# Substitutions in a minibinder against an EthD domain-containing protein

The target was a bacterial EthD domain-containing protein.

Target sequence: MIKLVVVYGHPKNTEDFEKYYMETHLHLARKISCERLETCKFIGTPDGKKATNYRMAELYFGTLEDLQTAMASEEGQAAVQDIPNFATGGVEVSIAEIS

Starting binder sequence: NLILKQIKFILNSEETSEKAKKKIIKQGMKTLEKFLKEGKISKKGESYEESLKTIEEAIKIYEKSGLDVKKLKKAFEKWKKSQ

Modelled complex:
Amino acid sequence: MIKLVVVYGHPKNTEDFEKYYMETHLHLARKISCERLETCKFIGTPDGKKATNYRMAELYFGTLEDLQTAMASEEGQAAVQDIPNFATGGVEVSIAEIS
Amino acid sequence: NLILKQIKFILNSEETSEKAKKKIIKQGMKTLEKFLKEGKISKKGESYEESLKTIEEAIKIYEKSGLDVKKLKKAFEKWKKSQ
């Protein structure tokens, strides 16, 4: 299986990020054809400090071709083009193979 | 720019057949054309000049890949005039 991993840095305003993310961006992301979509918010480190990053999304695909098809789709492109509207702390996108 | 990175990722994949690559990038091209026509190419988060450069480079890559870019070019010219 293959994952698309999207990691967000800490935004300028967490309230603004959460409102847009939950009310707008996730609705776009849920339209993407994938096996599974998980989202999370980093809540800290074991020593009680602030985590390096703010949020992560993981999209699961059966094959690399499935991921590539999703990235080229209307749903995939719409979701990607929406990221600058809320990701004021930046974003990193990675492709990972599950082993 | 994520659009160009996505196109190059698909084209450079050794695990995806050439037939599958062409089909997938053609879908991506049709999506870009639709977004240009509908005014959905956002300028929030990148400048107009960056969008111009990105779309011009995407057109070159699609054409080099053997795709018919005539409709995409037409949509791009209209999008430029609407700004």
């Amino acid at each position: 299986m293959i994952k698309l991993v999207v990691v967000y840095g800490h935004p300028k305003n967490t309230e603004d990020f959460e409102k847009y993310y939950m009310e707008t961006h996730l609705h776009l992301a849920r339209k993407i054809s994938c096996e599974r979509l998980e989202t999370c918010k980093f809540i800290g480190t074991p020593d009680g400090k602030k985590a390096t990053n703010y949020r992560m999304a993981e999209l699961y695909f059966g094959t690399l071709e499935d991921l590539q098809t999703a990235m080229a789709s209307e749903e995939g492109q719409a979701a990607v083009q929406d990221i600058p509207n809320f990701a004021t702390g930046g974003v990193e996108v990675s492709i990972a193979e599950i082993s | 720019n994520l659009i160009l990175k996505q196109i190059k990722f698909i084209l450079n994949s050794e695990e995806t057949s050439e037939k599958a690559k062409k089909k997938i990038i053609k879908q991506g091209m049709k999506t870009l054309e639709k977004f240009l026509k509908e005014g959905k190419i956002s300028k929030k988060g990148e400048s107009y000049e960056e969008s111009l450069k990105t779309i011009e480079e995407a057109i070159k890559i699609y054409e080099k890949s053997g795709l018919d870019v005539k409709k995409l070019k037409k949509a791009f010219e209209k999008w430029k005039k609407s700004q």

Binding outcomes were calculated from predicted structures, and neither was measured.

## 1. Ile24 to Met

Binder Ile24, in helix 2, rested against target Gln68. Its substitution with Met was disfavored by the calculation, so the starting design remained the parent sequence, the best so far and the basis for the next mutant. No reliable binding mode emerged to explain the result.

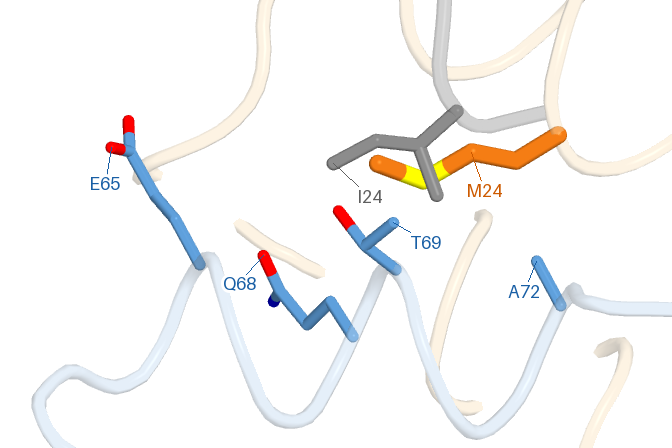
Ile24 to Met beside target Glu65, Gln68, Thr69 and Ala72, with the old side chain gray, the new one orange and target residues blue. Dashes in these pictures mark polar contacts in a single prediction; the text goes by what most predictions agree on, which may be fewer bonds.

## 2. Phe35 to Met

Binder Phe35, also in helix 2, covered target Glu74, Gln77, Ala78 and Gln81. Met was expected to reduce affinity and was not kept. The mutant could not be placed with confidence, possibly because this helical surface needed a broad ring.

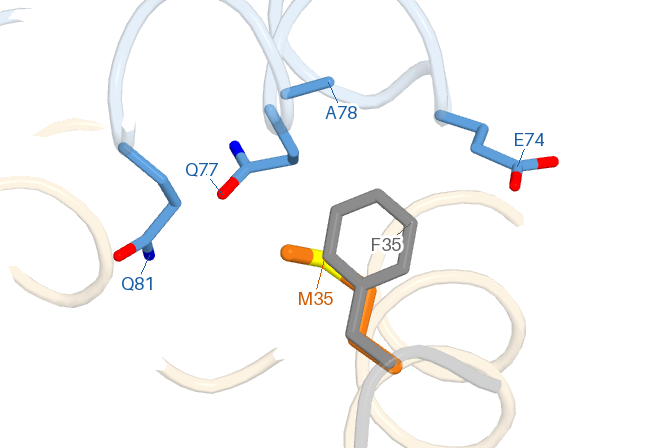
Phe35 to Met with target Glu74, Gln77, Ala78 and Gln81.

## 3. Leu2 to Phe

In helix 1, binder Leu2 contacted target Val80. The calculation favored Phe, which entered the parent sequence. The ring still met Val80, perhaps covering it more fully. Binder Gln6 gained a hydrogen bond to target Gln77 and binder Gln27 reached target Ala72, while the backbone of binder Gly28 lost its hydrogen bond to Gln77.

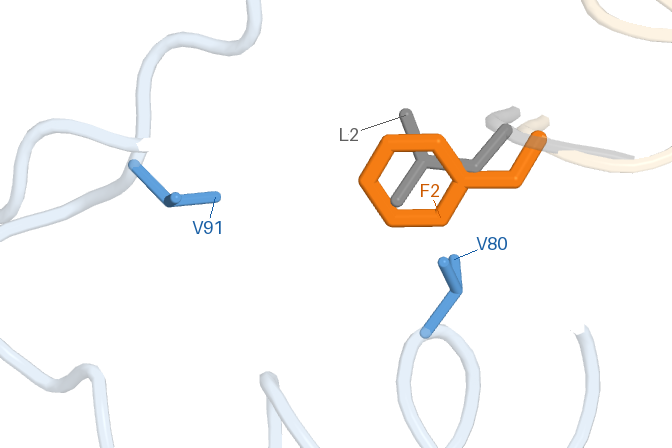
Leu2 to Phe with target Val80 and Val91.

## 4. Phe35 to Met

This substitution recurred in the new parent sequence, where binder Phe35 still spanned target Glu74, Gln77, Ala78 and Gln81. Reduced affinity was predicted, and Phe stayed. Met touched only Gln77, and binder Glu38 approached target Glu74. Lost packing and repulsion between these acidic residues may both have contributed.

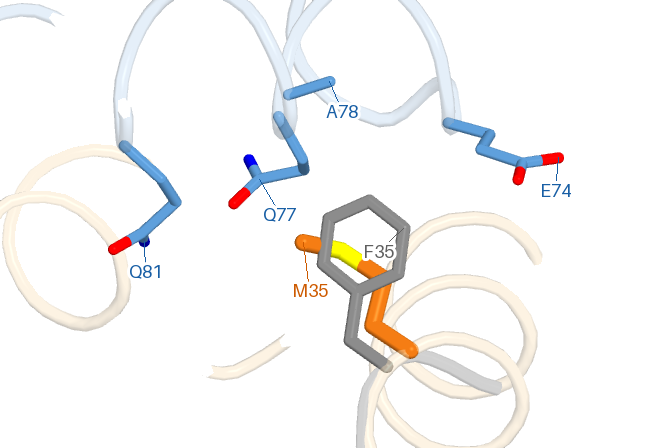
Phe35 to Met beside target Glu74, Gln77, Ala78 and Gln81.

## 5. Ala20 to Arg

Binder Ala20, in helix 2, only grazed target Glu65. The Arg mutant was disfavored by the calculation and set aside. Arg packed against Glu65 and formed a salt bridge with it, and binder Gly28 regained its bond to target Gln77. However, binder Gln6 lost its bond to Gln77 and binder Gln27 left target Ala72, which may have outweighed the new charge pair.

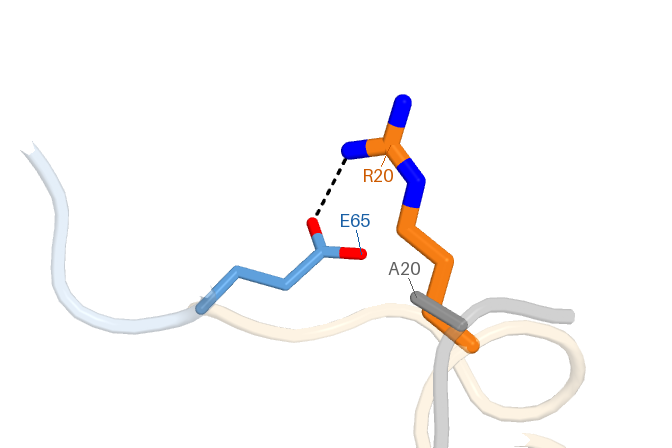
Ala20 to Arg with target Glu65.

## 6. Ile10 to Val

Binder Ile10, in helix 1, lay against target Gln68. Val was expected to enhance affinity and was carried forward. It kept that contact, although target Met71 lost a backbone hydrogen bond with binder Gln6 and packing with binder Phe9. The contacts did not explain the gain.

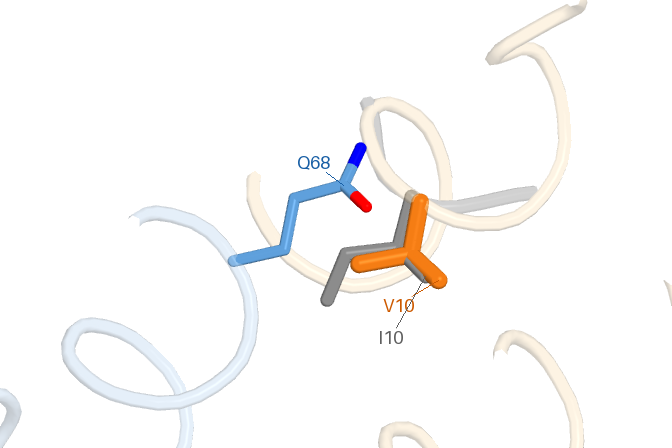
Ile10 to Val with target Gln68.

## 7. Gln6 to Ile

Binder Gln6, in helix 1, touched target Met71. The calculation disfavored Ile, leaving the parent sequence unchanged. Ile still met Met71, but target Ala72 lost its contact with binder Gln27 and its backbone hydrogen bond with binder Thr31. The branched side chain may have shifted how the neighboring helix sat.

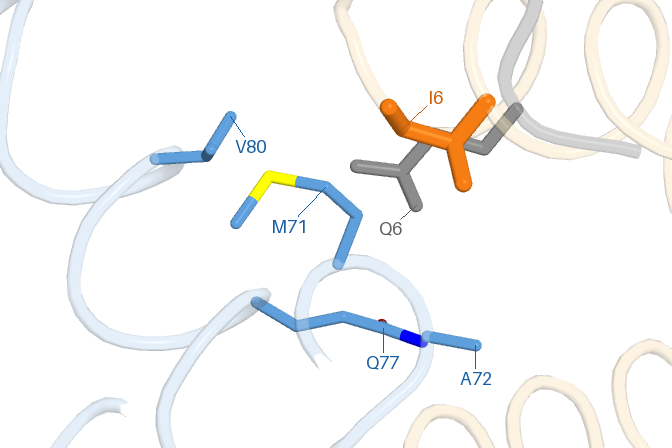
Gln6 to Ile with target Met71, Ala72, Gln77 and Val80.

## 8. Gly28 to Phe

Binder Gly28, in helix 2, made marginal contact with target Ala72. Enhanced affinity was predicted for Phe, and this mutant became the parent sequence. The ring lay against target Met71, Ala72 and Gln77, probably filling space that glycine left empty. Binder Ser42 also gained a hydrogen bond to the backbone of target Gln81.

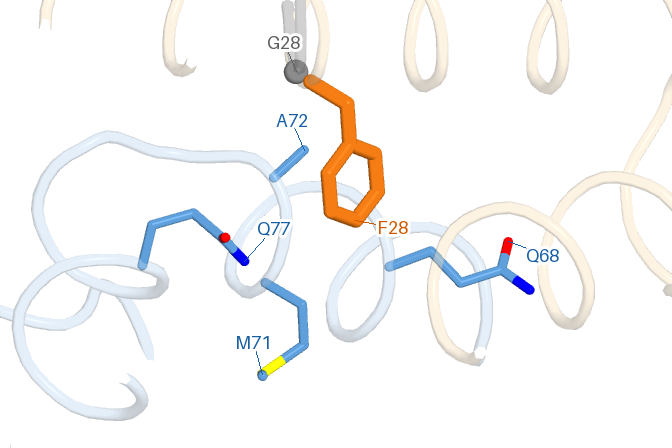
Gly28 to Phe with target Gln68, Met71, Ala72 and Gln77.

## 9. Ile24 to Val

Binder Ile24 still contacted target Gln68. Shortening it to Val was expected to reduce affinity, so Ile was retained. Val kept the contact and binder Thr31 reached target Ser73, but binder Phe9 left target Leu64 and Gln68, and binder Ser13 lost its hydrogen bond to Gln68. The exact shape of Ile may have supported these neighboring interactions.

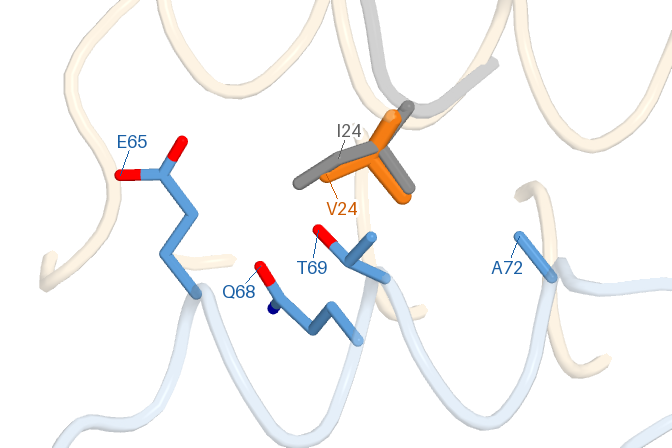
Ile24 to Val with target Glu65, Gln68, Thr69 and Ala72.

## 10. Phe2 to Trp

Binder Phe2 sat against target Val80. Trp was disfavored by the calculation and dropped. It also touched Val80, but binder loop residues Lys40 and Ser42 lost their hydrogen bonds to target Gln81, suggesting that the larger ring disturbed the loop's fit.

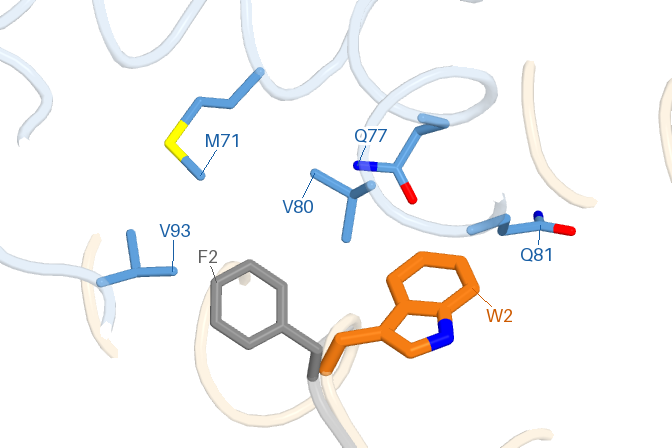
Phe2 to Trp with target Met71, Gln77, Val80, Gln81 and Val93.

## 11. Phe28 to Leu

Binder Phe28 bridged target Met71, Ala72 and Gln77. Leu was expected to reduce affinity greatly, and Phe remained. Leu reached only Ala72. Although binder Gln6 regained its bond to the Met71 backbone, binder Lys40 and Ser42 lost theirs to target Gln81. Leu was probably too small to fill the ring's space.

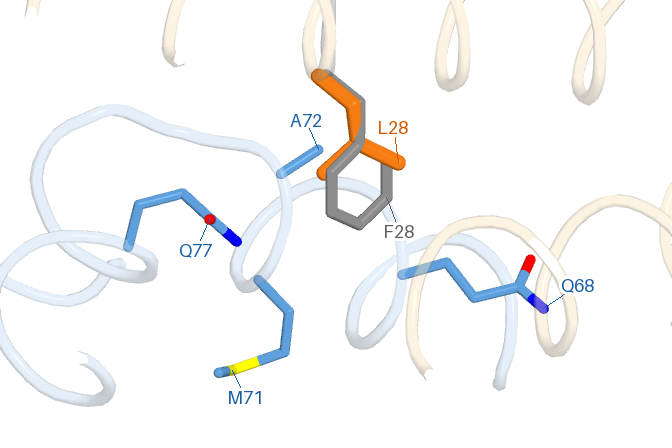
Phe28 to Leu with target Gln68, Met71, Ala72 and Gln77.

## 12. Phe2 to Tyr

Binder Phe2, in contact with target Val80, was next replaced by Tyr. Predicted affinity was essentially unchanged, and the parent sequence kept Phe. Tyr touched target Val91 as well as Val80, but the shared six-membered ring apparently supplied most of the benefit.

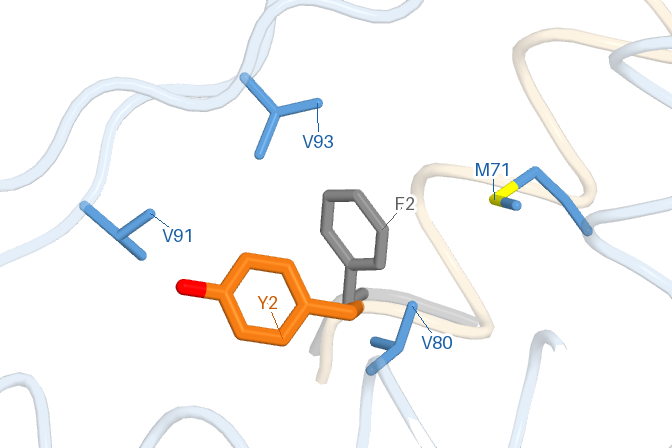
Phe2 to Tyr with target Met71, Val80, Val91 and Val93.

## 13. Ile24 to His

His replaced binder Ile24, which leaned on target Gln68. The calculation strongly disfavored this mutant, and it was discarded. Its position on the target was uncertain, but a polar ring plausibly made a poor replacement for a branched hydrocarbon.

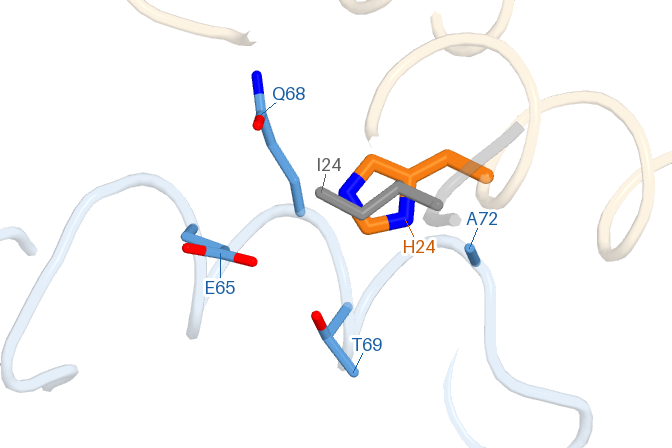
Ile24 to His with target Glu65, Gln68, Thr69 and Ala72.

## 14. Val10 to Phe

Binder Val10 also adjoined target Gln68. A large reduction in affinity was expected with Phe, so Val stayed. No dependable complex was predicted. Together with the preference for Val over Ile, this suggested limited room here.

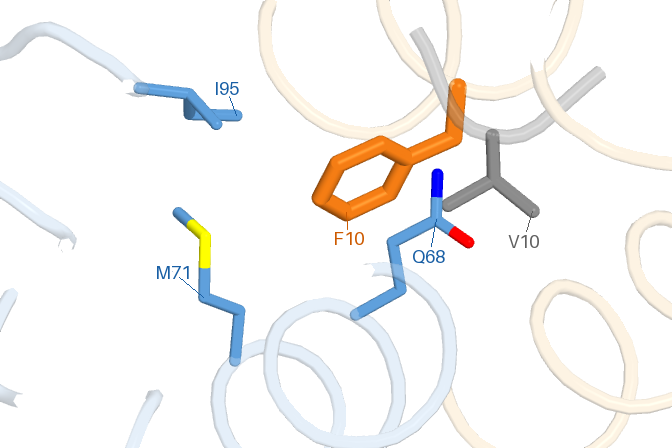
Val10 to Phe with target Gln68, Met71 and Ile95.

## 15. Thr31 to Ile

Binder Thr31, in helix 2, hydrogen-bonded to the backbone of target Ala72 and touched target Glu74 and Gln77. Ile was heavily disfavored by the calculation and was not adopted. Its contacts could not be assigned reliably, but loss of the bonding hydroxyl was a likely cause.

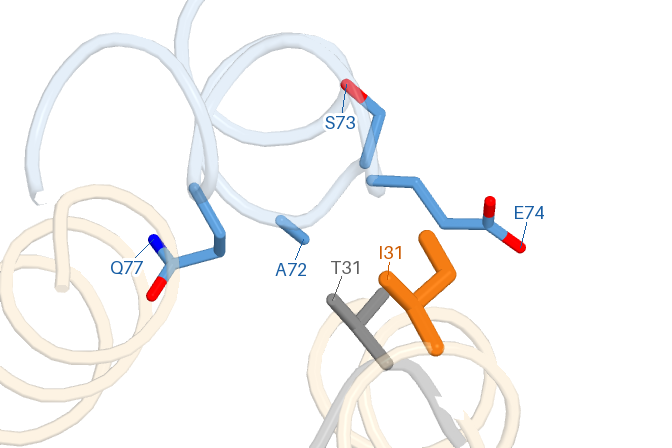
Thr31 to Ile, laid onto the parent's pose, with target Ala72, Ser73, Glu74 and Gln77.

## 16. Phe35 to Gln

Binder Phe35 lay across target Glu74, Gln77, Ala78 and Gln81. Gln was expected to reduce affinity sharply, and Phe was kept. Gln formed a hydrogen bond to Gln81 that apparently could not replace the ring's packing. Binder Ser13 and Lys40 also lost their bonds to target Gln68 and Gln81, respectively, and binder Thr31 left Glu74.

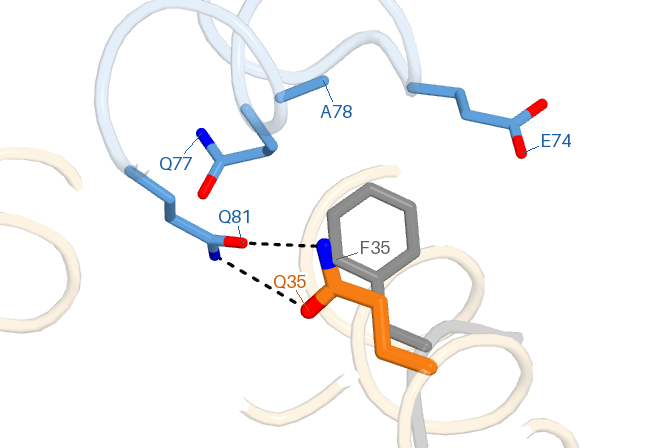
Phe35 to Gln with target Glu74, Gln77, Ala78 and Gln81.

## 17. Ile3 to Tyr

Binder Ile3, in helix 1, scarcely reached target Gln77. Tyr was favored by the calculation and joined the parent sequence. It packed against Gln77, probably because the longer, flat side chain closed a gap.

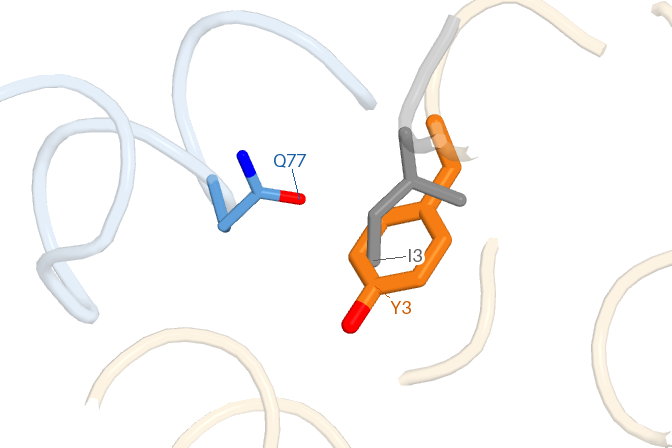
Ile3 to Tyr with target Gln77.

## Final design and target preferences

The best design combined Leu2 to Phe, Ile3 to Tyr, Ile10 to Val and Gly28 to Phe, and was expected to have much higher affinity than the starting binder.

Final sequence: NFYLKQIKFVLNSEETSEKAKKKIIKQFMKTLEKFLKEGKISKKGESYEESLKTIEEAIKIYEKSGLDVKKLKKAFEKWKKSQ

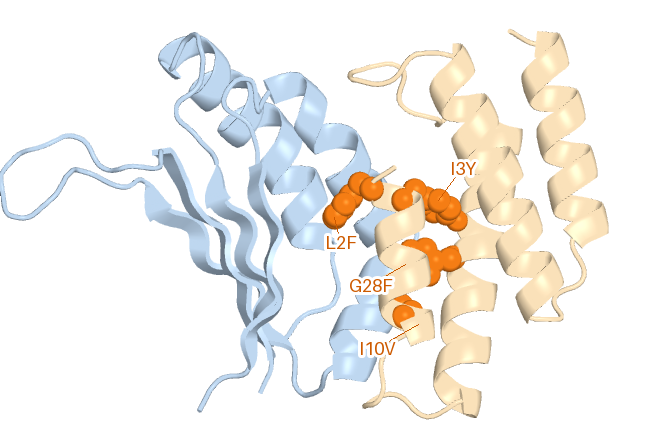
The final complex, with the target pale blue, the binder pale orange and side chains that differ from the start as orange spheres.

The predictions favored aromatic binder residues along the largely helical target surface from Met71 to Gln81. Binder Phe28 and Phe35 appeared central, and Tyr3 added packing against target Gln77. At binder position 2, beside target Val80, Phe or Tyr was preferred to Leu or Trp.

Around target Gln68, the calculation favored branched aliphatic residues of a particular size: Val at binder position 10 and Ile at 24. It also favored keeping polar binder Gln6 and Thr31, which in the final model hydrogen-bonded to target Gln77 and the Ala72 backbone, respectively. That model further included hydrogen bonds from binder Ser13 and Thr16 to target Gln68 and from binder Lys40 and Ser42 to target Gln81, plus a salt bridge between binder Lys34 and target Glu74, although these binder positions were never varied.

The predictions argued most strongly against binders with Phe at position 10, His at 24, Leu at 28, Ile at 31 or Gln at 35. They also disfavored mutants that gained a salt bridge at position 20 or a hydrogen bond at 35 while giving up established contacts.